The starting design was a nanobody of 125 residues, modelled on a STAS domain-containing protein from an unclassified Streptomyces, and it met this target mostly through its long CDR3 loop. Every pose, contact and ranking reported here was computed by a structure prediction model, so the effects on binding are reasonable guesses and not measurements. Residues in both chains are numbered sequentially from the first one shown.

Target sequence: MSAHVLVTYGSRQAVAQVTGELDIATAPRIRQALIGAVHRHGRVIIDLGRLEFCDCAGLSALIAAQNTARVHGTALAIRNIPPPLTRLLRCISHTLPIELPPRDVVPAHGLRVGSR

Starting design: QVQLVESGGGVVQPGRSLRLSCAASGSTSSITEMGWYRQAPGKQRELVASIRVRDGSTNYADSVKGRFTISRDNSKNTMYLQMNSLKPEDTAVYYCYAISPFRISEEFALFIMYWGQGTQVTVSS

A model of the two together, with the target as the first chain:
């Protein structure tokens, strides 16, 4: 398996943990899984701590899930931004001014580490 | 971009109260939500309470509803969790969080969750 999503439903939020490679081959399936979580809960957290690779198709899947959540009235946020996604976002920032996540944003698992 | 520092944790007897504070600094003007997670030994992290910045609306886990109250002060840089009628099962490390947009382009942003370092709350006789 090159990628999968494990969704854990709690009383106040669903956590969708994405593992592996989120790319053009896996993005449609991952997008549908994330959208399924959006439809089943009013609050979804996408955990990218185990994401090993992400390209523009993968980023588009995340944006699509977030847009669906906005239309549905579901609160959605991303946690544990991993190095592969940080690298992609930095490439994009060469054409637009954006700030990168700070160095110590993350609890024990799935640290989101900036340039430190 | 957003830095969070928790305080107010400690050791208390069952039935007593504690007030946790979370101070936000950095790029705080775009924060859309703040709240608290907790993690007890051997358990997964769980959402305790959240407060939406725009309208102050709140949400609570069933296990704390009626006992805990989340609020923000008028300065909008500090969030509080008032924890009343504490029970041994409330023992955990409490983490403050904030959600803020990370803009990719004029049309798109990712909403990113930022965390504090955690503060220990222990309820025991």
């Amino acid at each position: 398996m090159s990628a999968h999503v494990l969704v854990t439903y709690g009383s106040r939020q669903a956590v969708a943990q994405v593992t592996g490679e989120l790319d053009i081959a896996t993005a449609p399936r991952i997008r549908q899984a994330l959208i399924g979580a959006v439809h089943r809960h009013g609050r979804v957290i996408i955990d990218l701590g185990r994401l090993e690779f992400c390209d523009c198709a993968g980023l588009s899947a995340l944006i699509a899930a977030q847009n669906t959540a906005r239309v549905h009235g579901t609160a959605l946020a991303i946690r544990n931004i991993p190095p592969p996604l940080t690298r992609l976002l930095r490439c994009i920032s060469h054409t637009l001014p954006i700030e990168l996540p700070p160095r110590d944003v993350v609890p024990a698992h799935g640290l989101r580490v900036g340039s430190r | 971009q957003v830095q969070l520092v928790e305080s107010g944790g400690g050791v208390v007897q069952p039935g007593r109260s504690l007030r946790l504070s979370c101070a936000a600094s950095g790029s705080t003007s775009s924060i859309t939500e703040m709240g608290w997670y907790r993690q007890a030994p051997g358990k997964q992290r769980e959402l305790v309470a959240s407060i939406r910045v725009r309208d102050g609306s709140t949400n609570y886990a069933d296990s704390v509803k009626g006992r805990f109250t989340i609020s923000r002060d008028n300065s909008k840089n500090t969030m509080y969790l008032q924890m009343n009628s504490l029970k041994p099962e409330d023992t955990a490390v409490y983490y403050c969080y904030a959600i803020s947009p990370f803009r990719i382009s004029e049309e798109f942003a990712l909403f990113i969750m930022y965390w504090g370092q955690g503060t220990q709350v222990t309820v025991s006789s």

In the starting pose, the later part of CDR3 ran beside a target strand. Binder residues F111 and M113 each formed backbone-to-backbone hydrogen bonds with target I78, while A109 and F111 formed backbone hydrogen bonds to target Q66. Around them, binder F102, I104, F108, L110 and I112 covered a greasy surface that included target L59, I63, I78, I81 and L89. The rim was more polar. Binder E33 in CDR1 and D62 in the framework formed salt bridges with target R43 and R12, binder Y97 hydrogen-bonded to R43, and framework Y37 hydrogen-bonded to Q13. Each trial below was compared with the current lead, which at first was this design.

Trial 1 made the edit F102Y in the middle of CDR3, and it scored level with the current lead, which was kept. F102 had rested against target L89 and L100. Y102 kept L89 but exchanged L100 for I98 as the pose shifted. Both side chains are aromatic and similar in size, which may be why the swap made so little difference.

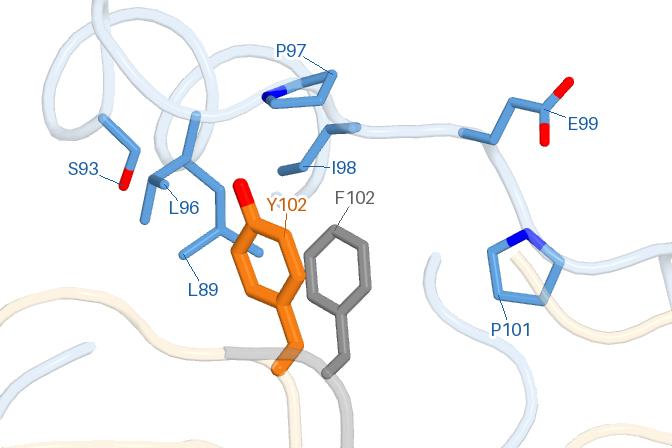
Close-up of F102Y, with the old side chain in gray, the new one in orange and target residues, including L89 and I98, in blue. Here and below, any dashes link polar atoms that lie close in one sampled model; the discussion ignores those that don't recur across predictions.

Trial 2 combined two CDR3 edits, I99M and S105I, and the pair was disfavored by the calculation, so the lead stayed. I99 had sat against target A77, and S105 had made only marginal contact with L96. The model gave no reliable placement for the variant, so its new contacts cannot be read. Nor can the loss be assigned to either edit, and the known contacts do not explain it.

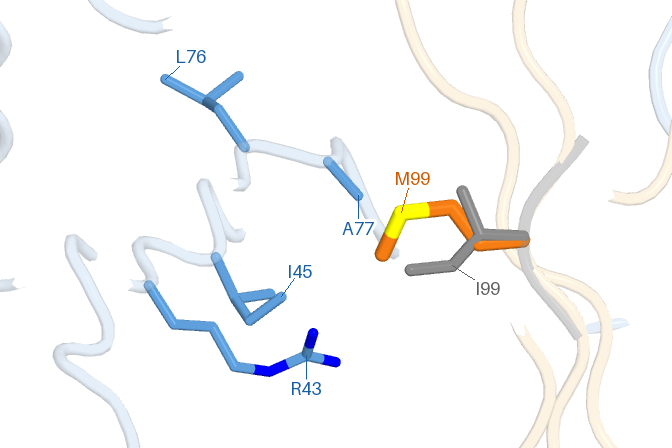
Close-up of I99M laid onto the earlier pose, near target residues R43, I45, L76 and A77.

Trial 3 tested F111R, in the CDR3 stretch beside the target strand, and the variant came out behind in the prediction. The lead was unchanged. The F111 side chain had lain over target Q66 and A77, while its backbone bonded to Q66 and I78. No trustworthy pose emerged for R111. A long, charged side chain was probably a poor substitute next to the small, nonpolar A77.

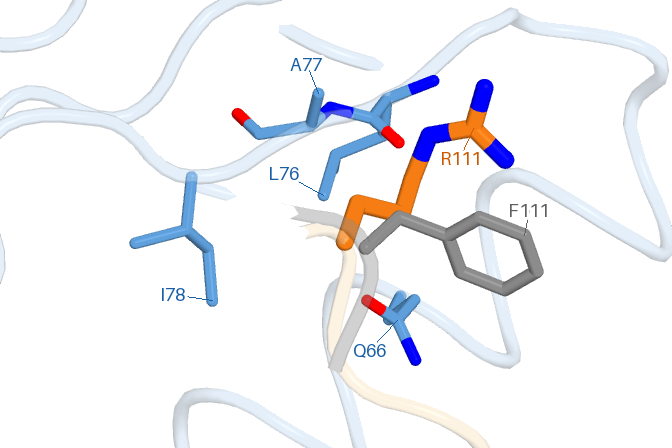
Close-up of F111R laid onto the earlier pose, with target residues Q66, L76, A77 and I78.

Trial 4 made the edit I112S, one residue further along CDR3, and it was a poorer predicted binder than the lead, which was retained. I112 had filled space against target I78 and I81, both branched and hydrophobic. The variant's pose was too uncertain to interpret, but serine is small and polar and likely could not replace that greasy contact.

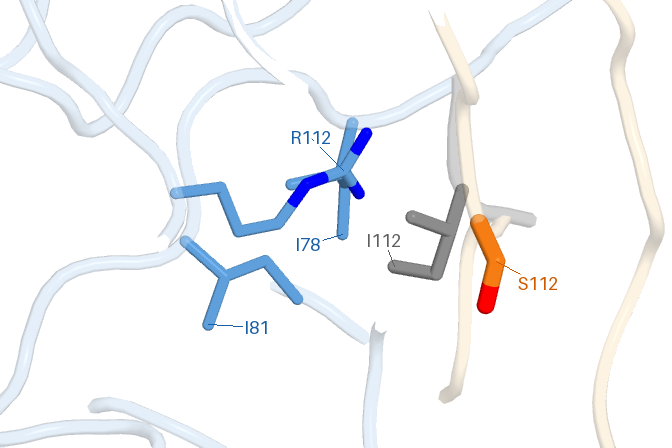
Close-up of I112S laid onto the earlier pose, with target residues I78, I81 and R112.

Trial 5 paired Y97W, near the start of CDR3, with S105R in its middle. Together they scored below the current lead, which stood. Y97 had hydrogen-bonded to target R43, and S105 had only brushed L96. With no dependable pose for the variant, it is unclear whether the bond to R43 survived. Either edit, or both, could have caused the drop.

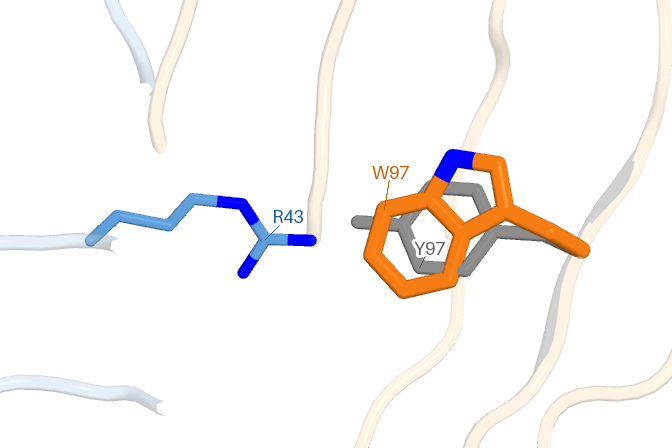
Close-up of Y97W laid onto the earlier pose, beside target residue R43.

Trial 6 tested S27R in CDR1, and the result was a near tie, so the lead was not replaced. S27 had no steady contact with the target, whereas R27 reached target E99 and formed a salt bridge with it. The charges are well matched, yet the new contact brought no clear predicted gain, and the contacts do not show why.

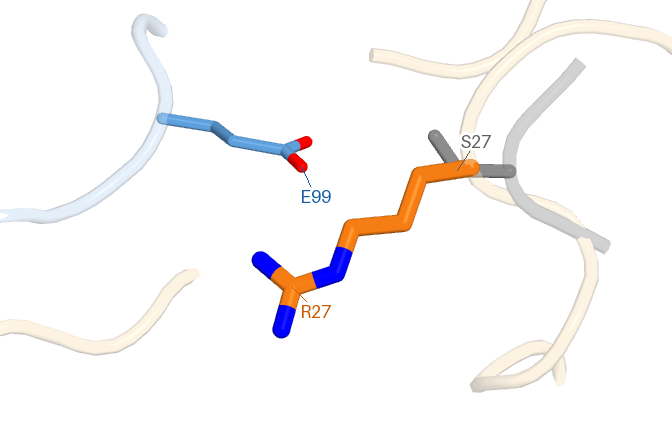
Close-up of S27R, with target residue E99.

Trial 7 returned to position 102 with F102K, which was predicted to bind worse, leaving the lead in place. The phenylalanine had covered target L89 and L100. The lysine variant had no well-defined pose. Its charged, flexible chain lacks an aromatic ring and was probably ill suited to these hydrophobic neighbors.

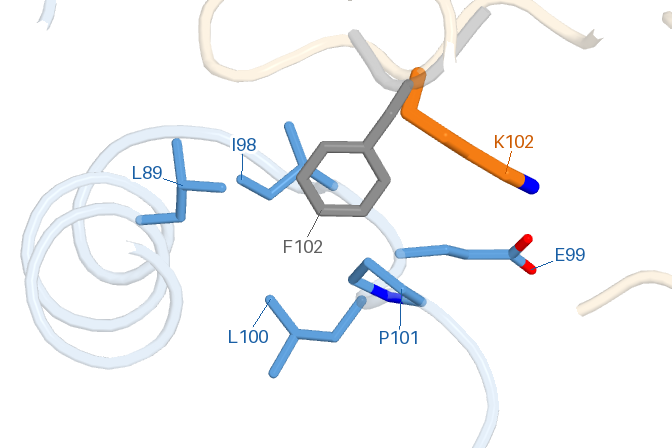
Close-up of F102K laid onto the earlier pose, with target residues L89, I98, E99, L100 and P101.

Trial 8 made the edit L110F, within the hydrophobic part of CDR3, and it was disfavored by the calculation. The lead was kept. L110 had nestled among target L59, I78 and L89. The contacts of F110 could not be assigned with confidence. Phenylalanine is also hydrophobic, so greasiness alone was not enough here, and its larger, flat ring may have fitted less well.

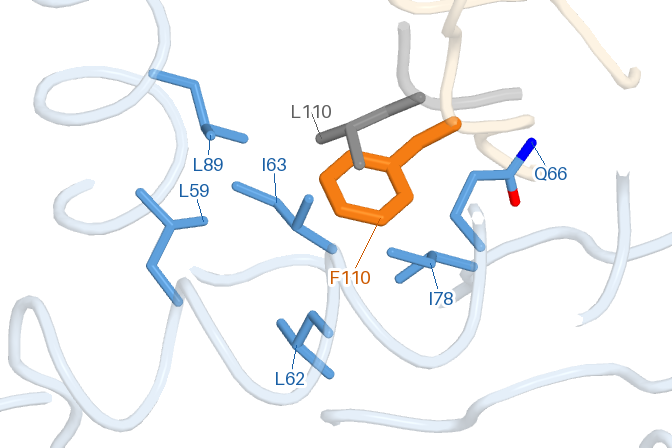
Close-up of L110F, with target residues L59, L62, I63, Q66, I78 and L89.

Trial 9 tested F108D, also in CDR3, and the variant came out ahead in the prediction, becoming the current lead. F108 had rested on target I63. D108 still touched I63 and added a hydrogen bond to target N67. Elsewhere, L110 moved from L89 toward L62 and I63, and the backbone hydrogen bonds from A109 and F111 to Q66 were lost. A polar partner for N67 plausibly helped, though the wider rearrangement may also have contributed.

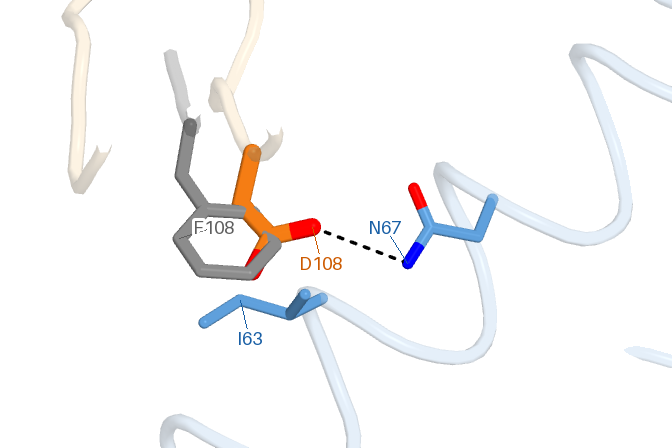
Close-up of F108D, with target residues I63 and N67.

Trial 10 made the edit F102L in this new lead, and it scored far below it, so the lead stayed. F102 now lay against target L89, I98 and L100. The model could not place the leucine variant reliably. Leucine is hydrophobic but smaller and not aromatic. With tyrosine level and lysine worse in the earlier trials, the results suggest that an aromatic ring matters at this position.

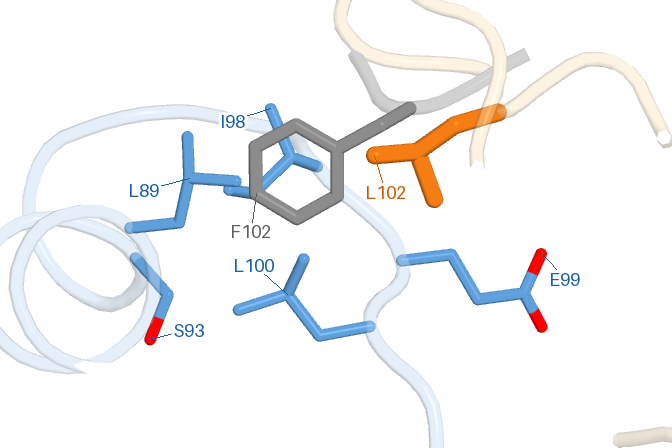
Close-up of F102L, with target residues L89, S93, I98, E99 and L100.

Trial 11 tested L110A, and it was a much poorer predicted binder than the current lead, which was carried forward again. In that lead, L110 was in contact with target L62, I63 and I78. No firm pose was available for A110. Alanine is nonpolar but much smaller, so it probably left this hydrophobic surface poorly filled.

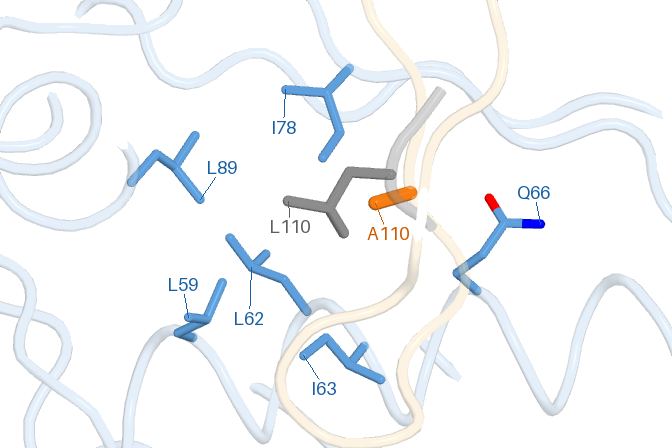
Close-up of L110A laid onto the earlier pose, with target residues L59, L62, I63, Q66, I78 and L89.

Trial 12 combined S100A and F111N, both in CDR3, and the pair was favored by the calculation, so it became the current lead. Position 100 had no steady target contact before or after. N111 still lay against target Q66 and A77 and kept the backbone pairing with I78. Its side chain gained a hydrogen bond to the backbone of L76, and its own backbone regained one to Q66. A109 also recovered its backbone bond to Q66, and I104 gained contact with L59 and L89, while the D108 bond to N67 dropped out of this pose. The new polar contacts at 111 may have helped, but the trial did not separate the two edits.

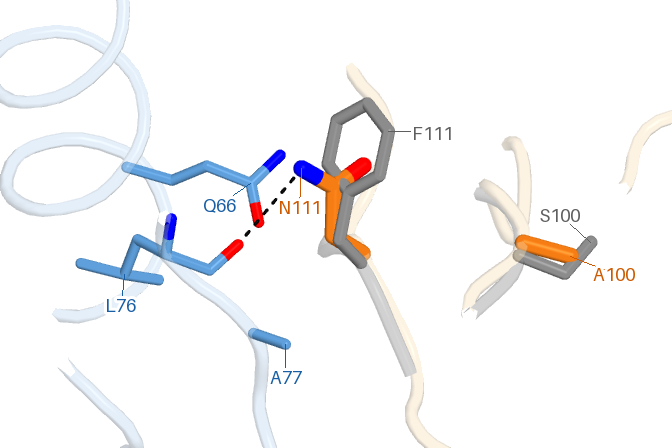
Close-up of F111N and S100A, with target residues Q66, L76 and A77.

Trial 13 made the edit M113E, near the end of CDR3, and it scored far above the previous design, making it the current lead. M113 had lain along target R79 and paired through its backbone with I78. E113 kept both contacts and added a salt bridge with R79. Framework Y37 gained a hydrogen bond to R79, framework L47 gained contact with R12 and R43, and I104 lost L59. Placing a negative charge beside a positive one is the likeliest reason for the gain.

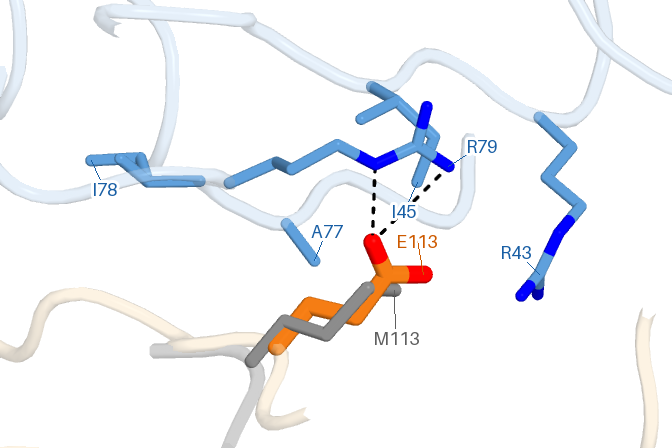
Close-up of M113E, with target residues R43, I45, A77, I78 and R79.

Trial 14 paired two CDR3 edits, I104T and L110Y, and the variant was predicted to bind far worse, so the lead held. I104 had covered target I63 and L89. T104 kept L89, reached R90 and S93, and hydrogen-bonded to S93. L110 had touched L62, I63, I78 and L89, whereas Y110 lost L62 and I63 and met Q66. The pose shifted, costing I99 its contact with A77, D108 its contact with I63 and N111 its backbone bond to Q66. Lost hydrophobic contact with I63 may have outweighed the new polar bond, but the two edits cannot be judged separately.

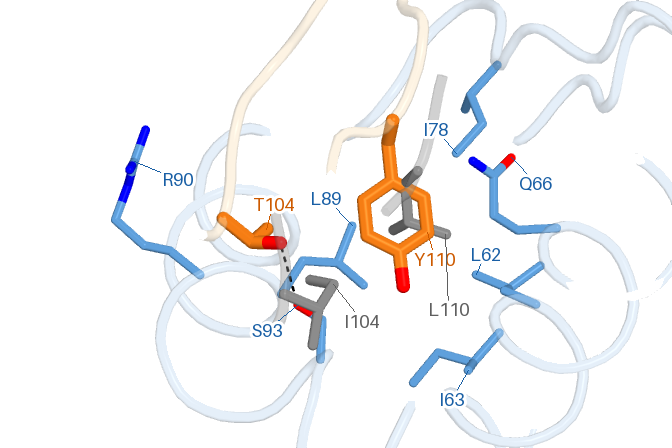
Close-up of L110Y and I104T, with target residues L62, I63, Q66, I78, L89, R90 and S93.

Trial 15 combined R52N in CDR2 with N111F in CDR3, and the outcome was indistinguishable from the current lead, which was kept. Position 52 had no steady target contact with either residue. F111 lost the hydrogen bonds to Q66 and the L76 backbone but still covered Q66 and A77 and kept its backbone pairing with I78. Those retained contacts may have offset the loss, although a contribution from R52N cannot be excluded.

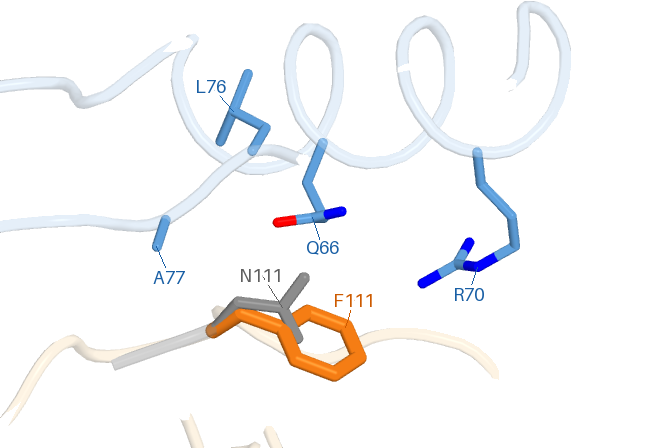
Close-up of N111F, with the old binder laid onto the new pose and target residues Q66, R70, L76 and A77.

The best design overall was therefore the one from trial 13, carrying S100A, F108D, F111N and M113E. It was predicted to bind far better than the starting design, with a confidently modelled interface in which the D108 bond to N67 was present again.

Final design: QVQLVESGGGVVQPGRSLRLSCAASGSTSSITEMGWYRQAPGKQRELVASIRVRDGSTNYADSVKGRFTISRDNSKNTMYLQMNSLKPEDTAVYYCYAIAPFRISEEDALNIEYWGQGTQVTVSS

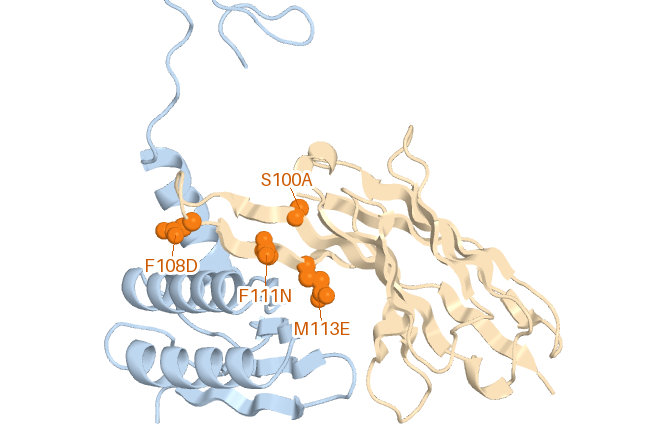
The whole final complex, with the target in pale blue, the binder in pale orange and the side chains that differ from the start as orange spheres.

The predictions favored a binder whose CDR3 set hydrophobic side chains against the target's greasy surface and acids beside its arginines. At 110, leucine suited the surface around L62, I63, I78 and L89: alanine and phenylalanine both scored lower, and tyrosine did so alongside I104T. Position 102 called for an aromatic residue near L89, and position 112 for isoleucine over serine near I81. Aspartate at 108 was favored near I63 and N67, and glutamate at 113 gave the clearest gain, beside R79. At 111, asparagine and phenylalanine both seemed acceptable, though each came with a second edit, while arginine was disfavored. E33 and D62 faced R43 and R12 with suitable charge but were never varied. The edits to avoid were lysine at 102, arginine at 111, and shrinking or reshaping L110. The evidence on 97, 99, 104 and 105 remained unresolved, because those positions changed only in pairs. An added salt bridge was no guarantee either, since S27R gained one with E99 and no clear predicted benefit.